# Variants of a minibinder against the bacterial acetolactate synthase small subunit

Target sequence: MRRQALSLLVENNPGVTSRISGLFSRRGFNIDSFSSGVTADPRYTRITIVASGDEQVLEQIEKQLAKLEDVLDIKKLEPGLSVCRELIMIKIRALDTQRQAVMNVTEIFHGKIVDVTHDSMIIELIGTQDKLDKFIDLLSGYEILELARTGITGLTRGSDDVVMLD

Starting binder, 88 residues: SEYEEIIDRLLDLVASGGGIEQPEPEALLLLSEADDLIEEYVSPGDVEHVREIAELIRKLLKFNLTPETRSTAEEVLAMAEEFIRENQ

Co-folded model of the target and the binder:
Amino acid sequence: MRRQALSLLVENNPGVTSRISGLFSRRGFNIDSFSSGVTADPRYTRITIVASGDEQVLEQIEKQLAKLEDVLDIKKLEPGLSVCRELIMIKIRALDTQRQAVMNVTEIFHGKIVDVTHDSMIIELIGTQDKLDKFIDLLSGYEILELARTGITGLTRGSDDVVMLD
Amino acid sequence: SEYEEIIDRLLDLVASGGGIEQPEPEALLLLSEADDLIEEYVSPGDVEHVREIAELIRKLLKFNLTPETRSTAEEVLAMAEEFIRENQ
């Protein structure tokens, strides 16, 4: 079992996200994360999907995605050859006496405190999934009230594999 | 790879340091710098990057650390020193 991040360039048409998610649902593929956003060209959207499975399952996922008319390009986001990042926001219950400890952890990880009340804090952090998972684990000693994750987004490094669109 | 294992264990070190209740200011700075080294893009297996990691850890070990953080730091230092020997 391994995880594979895929970057999809798709037409920005109504229903494209539903068709992609429907493919996963109908075939029983697991989506670990999904992110979507319009590119610099508003005709197109970039979707980043993280899926898990054995080699055969992952190969089938890529093959099936390539059959969709909306999908113009698929790239594997391999470690070392890609930049992948995620943003989280984590809301914790934190009393006045705990605030400095949270600030110390946040500073070490280069996070940002984006809200403070008398009994809660929201911390924002951008990083790799491994870094974010370690940060969440460190804060698990607090009562986690809410956690929001974007899922990873990413691009392959360099300019050699850029798809030119008319 | 050995380089990726060093980076993974360095992240463990940074995380363990987040649990220090009253860290010395210089130790806190060194842990933040370790996180910078994790996020810095270098070619995989760059010996100079691993040397920077090793030097940072040697500085960190001079401060009061929890037993867990000290043990993790010593592990990463040993891995880094072995990597440097093998890639000279």

The site on the acetolactate synthase small subunit combined a hydrophobic patch, Ile108 and Phe109, with the adjacent loop residue His110 and a charged helix bearing Asp130, Lys131 and Lys134. The binder met it mainly with its first two helices. Structures and outcomes alike came from computational prediction, and none was measured in an assay. Each variant was compared with the working design, the best one up to that point.

## K62R

Binder Lys62, on helix 3, had no stable contact with the target. Predicted binding after K62R moved neither up nor down to any real extent, and the edit was not kept. Arginine made no lasting contact either, probably because the position lay outside the interface.

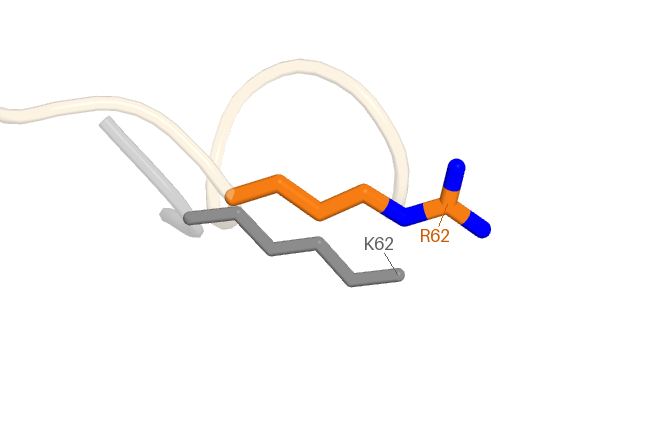
K62R, with the old side chain gray and the new one orange; target residues, blue in close-ups, are too distant to be drawn. These views use one predicted model apiece and draw its polar contacts as dashes; some don't hold up in repeat predictions, and the text doesn't count them.

## V14I/E39Y

Binder Val14, on helix 1, rested against target Phe109, while Glu39, on helix 2, formed a salt bridge with target Lys131. The computed call on V14I/E39Y was far worse. The variant could not be placed reliably, and either crowding at position 14 or the loss of charge at 39 could have been responsible.

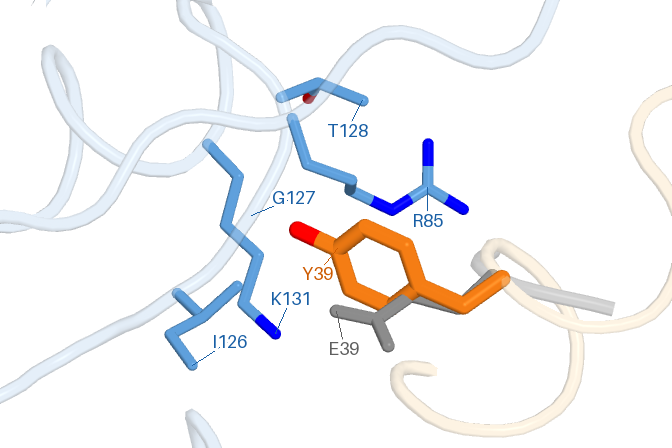
E39Y laid onto the earlier pose, near target Arg85, Ile126 and Lys131.

## V14F

Binder Val14, next to target Phe109, was changed alone. Following V14F, the binder was predicted to bind far more weakly. No dependable pose emerged, but an aromatic ring may have been too large for the space valine occupied.

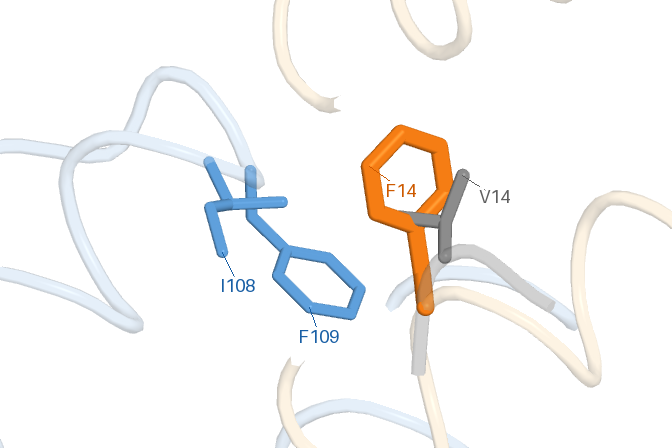
V14F laid onto the earlier pose, beside target Ile108 and Phe109.

## L28A

Binder Leu28, on helix 2, lay against target Asn104 and Ile108. With L28A, the binder ranked far below the working design in predicted binding. Its placement became uncertain, plausibly because alanine was too short to cover Ile108.

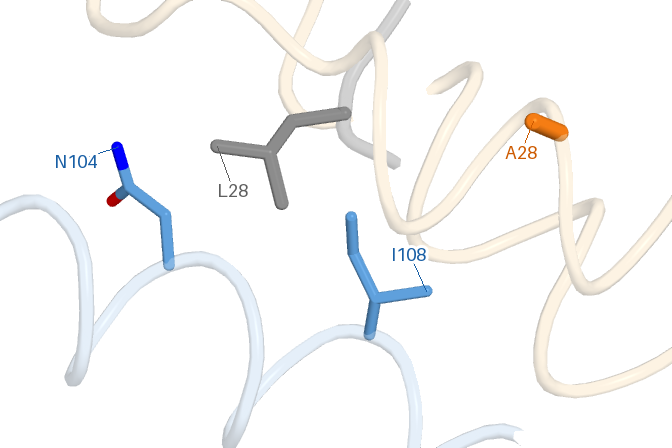
L28A superimposed on the earlier pose, with target Asn104 and Ile108.

## D35V

Binder Asp35, on helix 2, touched target Phe109 and His110, hydrogen-bonded to the histidine and paired with target Lys131. Carrying D35V, the modelled complex appeared far less stable. No clear binding mode remained. Valine cannot make those polar bonds, and its short, branched side chain probably offered little in exchange.

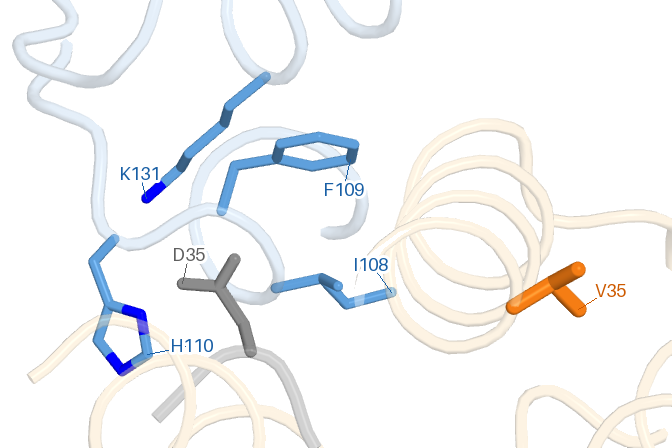
D35V on the earlier pose, among target Phe109, His110 and Lys131.

## L31I/S32V

On binder helix 2, Leu31 contacted target Ile108 and Ser32 hydrogen-bonded to target His110. Placed in the working design, L31I/S32V shifted predicted binding very unfavorably. The interface could not be modelled with confidence. Removing the hydroxyl or placing two β-branched residues together in a helix may have hurt, but the effects were not separated.

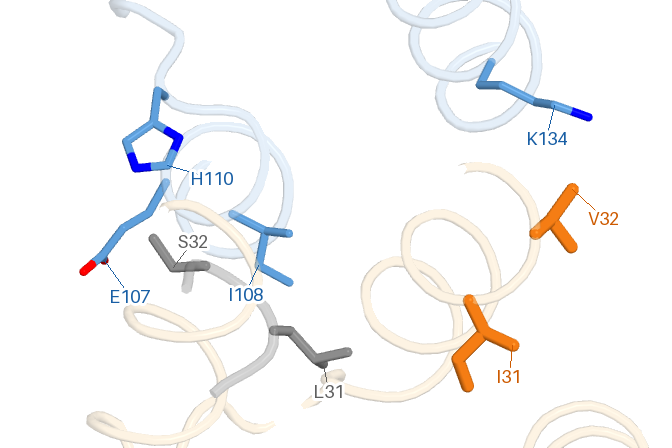
L31I/S32V on the earlier pose, with target Glu107, Ile108, His110 and Lys134.

## A15D

Binder Ala15, on helix 1, only grazed target Phe109, Lys134 and Leu138. Modelled binding after A15D moved sharply downward. There was no trustworthy pose, though burying a carboxylate near hydrophobic residues likely cost more than pairing with Lys134 could repay.

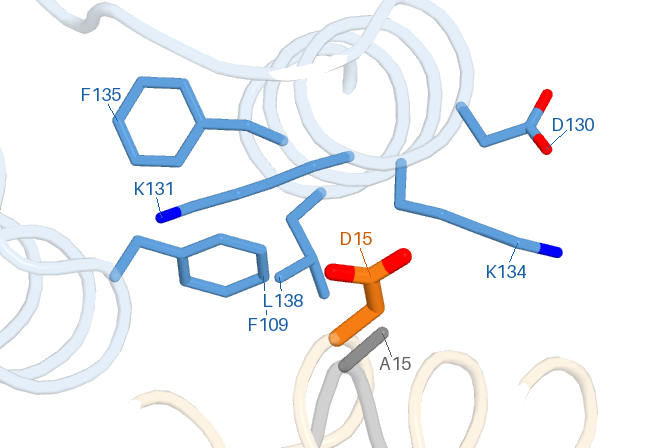
A15D superimposed on the earlier pose, near target Phe109, Lys134 and Leu138.

## S32L

Binder Ser32, the hydrogen-bond partner of target His110, became leucine. The prediction for S32L was far worse. The binder had no well-defined placement, perhaps because a purely hydrophobic side chain was a poor match for the polar edge formed by target Glu107 and His110.

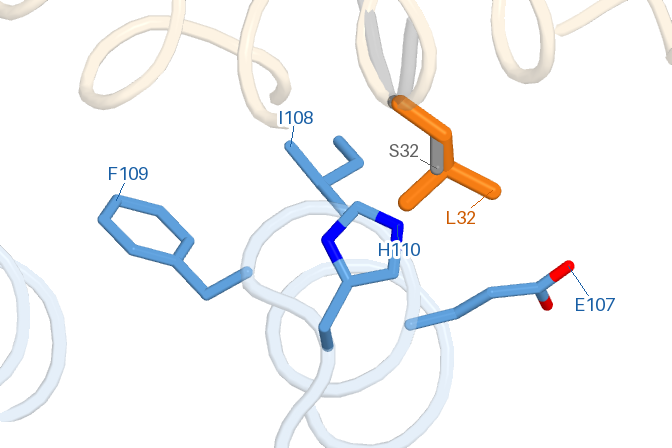
S32L laid onto the earlier pose, beside target Glu107, Ile108 and His110.

## L11Q/Y41E

Binder Leu11, on helix 1, sat against target Asp130, Lys131 and Lys134, while Tyr41, in a binder loop, leaned on target Arg157. Following L11Q/Y41E, the binder was expected to bind far more weakly. Its position on the target was unresolved. Both edits put polar side chains where packing had been, and either could have caused the loss.

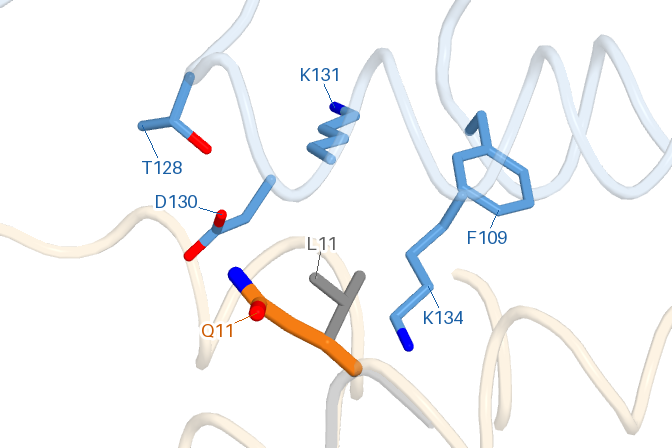
L11Q on the earlier pose, near target Asp130, Lys131 and Lys134.

## S32R

The working design was still the starting sequence, with Ser32 hydrogen-bonded to target His110. With S32R, the binder ranked above it in predicted binding, and the edit was carried forward. Arg32 lay against target Glu107 and His110, forming a salt bridge with Glu107 and a hydrogen bond to its backbone. Binder Ala15 also settled against target Lys134. Arginine probably suited this edge because its long stem could pack while its charged tip reached the glutamate.

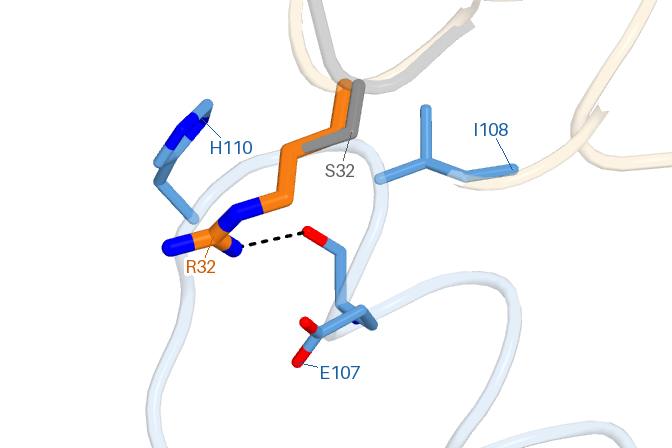
S32R beside target Glu107, Ile108 and His110.

## E39W

Binder Glu39 now formed salt bridges with target Arg85 and Lys131. Carrying E39W, the modelled complex appeared less stable than the working design. Trp39 rested on target Asp130 and Lys131, and binder Leu11 lost contact with both. Binder Glu40 paired with Arg85, and binder Arg32 reached target Ile108, but these gains apparently did not offset the lost charge pairing and leucine packing.

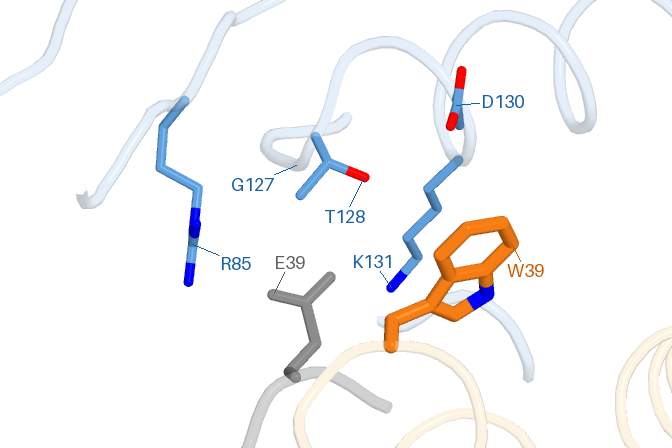
E39W with target Arg85, Asp130 and Lys131.

## D35M

Binder Asp35 still touched target Phe109 and made polar bonds to His110 and Lys131. Placed in the working design, D35M shifted predicted binding favorably and was kept. Met35 gave up those bonds but packed against all three residues. Binder Glu39 gained a hydrogen bond to His110, while binder Arg32 reached target Ile108 and exchanged its bond to the Glu107 backbone for a backbone hydrogen bond with His110. A long, flexible side chain likely filled this space without the cost of burying a charge.

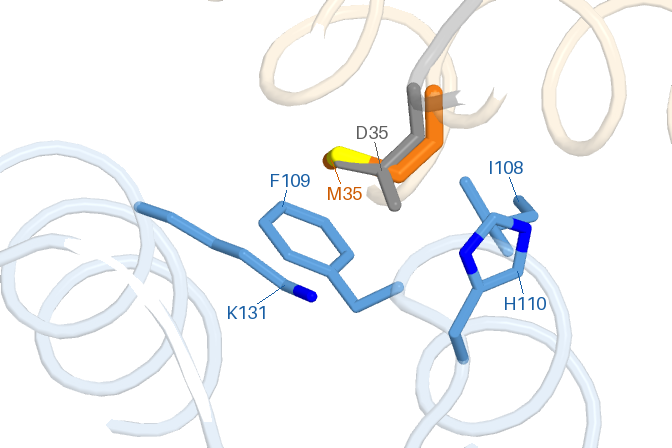
D35M among target Ile108, Phe109, His110 and Lys131.

## M35V

Binder Met35 spanned target Phe109, His110 and Lys131. Computed binding after M35V fell steeply, leaving no reliable pose. Valine had now fared badly against both aspartate and methionine, suggesting that hydrophobicity without the reach or shape to fit was insufficient here.

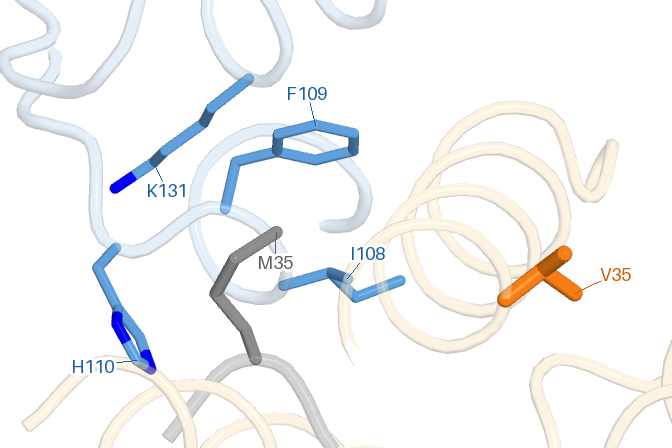
M35V laid onto the earlier pose, with target Phe109, His110 and Lys131.

## G18A/D36E

Binder Gly18, on helix 1, only brushed target Val105, Ile108 and Leu138, while Asp36, on helix 2, touched and hydrogen-bonded to target His110. The computed call on G18A/D36E was better, and both edits were carried forward. Ala18 packed against Ile108, Glu36 kept only marginal contact with His110, and binder Val14 lost its packing on target Phe109. The added methyl may have improved coverage of the patch and steadied helix 1, but neither edit was tested alone.

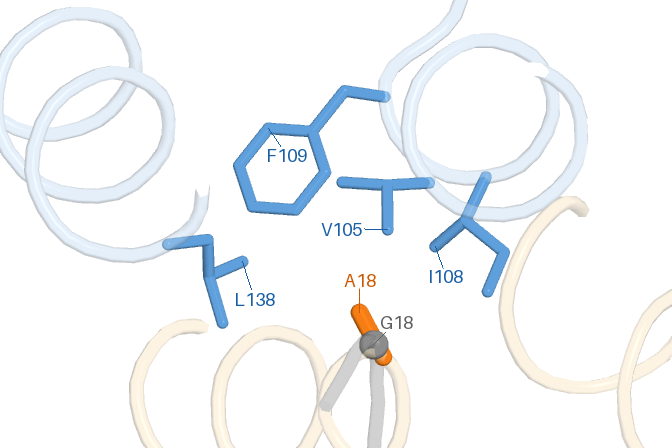
G18A near target Val105, Ile108, Phe109 and Leu138.

## A15G/R32K

Binder Ala15 rested on target Lys134, and binder Arg32 lay across target Glu107, Ile108 and His110. Following A15G/R32K, the binder was predicted to bind more weakly. Lys32 kept the Glu107 salt bridge and the backbone hydrogen bond with His110 but no longer reached Ile108. Gly15 made only glancing contacts, while binder Glu36 gained packing against His110. Reduced packing at either edited position could explain the decline.

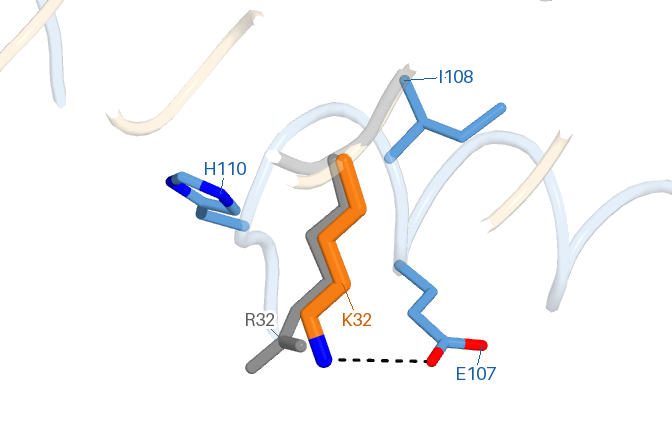
R32K beside target Glu107, Ile108 and His110.

## A15I/E39F

Binder Ala15 contacted target Lys134, while binder Glu39 hydrogen-bonded to target His110 and paired with Lys131. With A15I/E39F, the binder ranked far below the working design in predicted binding. No convincing placement was found. Isoleucine may have crowded position 15, and phenylalanine could not replace the glutamate's polar bonds, but their shares were unknown.

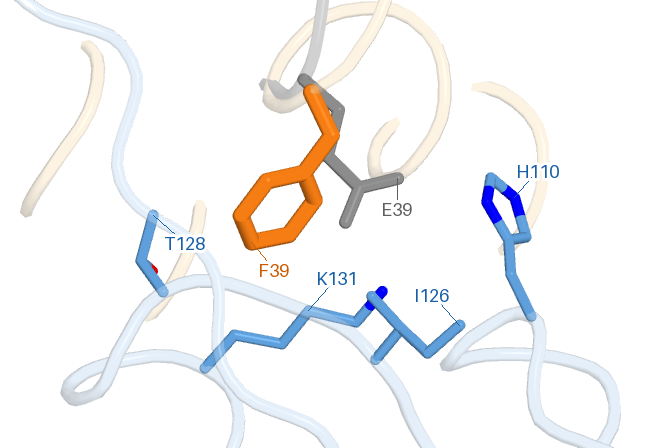
E39F on the earlier pose, near target His110, Ile126 and Lys131.

## S32R/D35M/G18A/D36E

The best design carried these four edits. It ranked far above the start in predicted binding, with a confidently modelled interface.

Final sequence: SEYEEIIDRLLDLVASGAGIEQPEPEALLLLREAMELIEEYVSPGDVEHVREIAELIRKLLKFNLTPETRSTAEEVLAMAEEFIRENQ

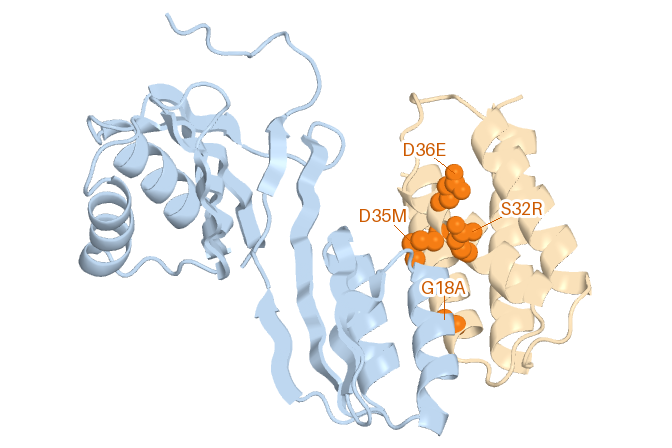
The whole final complex, target pale blue and binder pale orange, with side chains that differ from the start as orange spheres.

## What the target wants

The predictions favored covering target Ile108 with nonpolar side chains, here binder Leu28, Leu31 and Ala18, and laying a flexible methionine at 35 across target Phe109, His110 and Lys131. Around that core, they favored complementary charges: binder Arg32 facing target Glu107, and binder Glu39 facing target Lys131. Binder Leu11 against the charged helix, Asp12 paired with target Lys134, and Tyr41 on target Arg157 completed the interface, although none was changed alone.

Single edits to the binder argued against phenylalanine at 14, aspartate at 15, alanine at 28, leucine at 32, valine at 35 and tryptophan at 39. Paired edits also pointed, less firmly, toward keeping alanine at 15 and avoiding other aromatic rings at 39.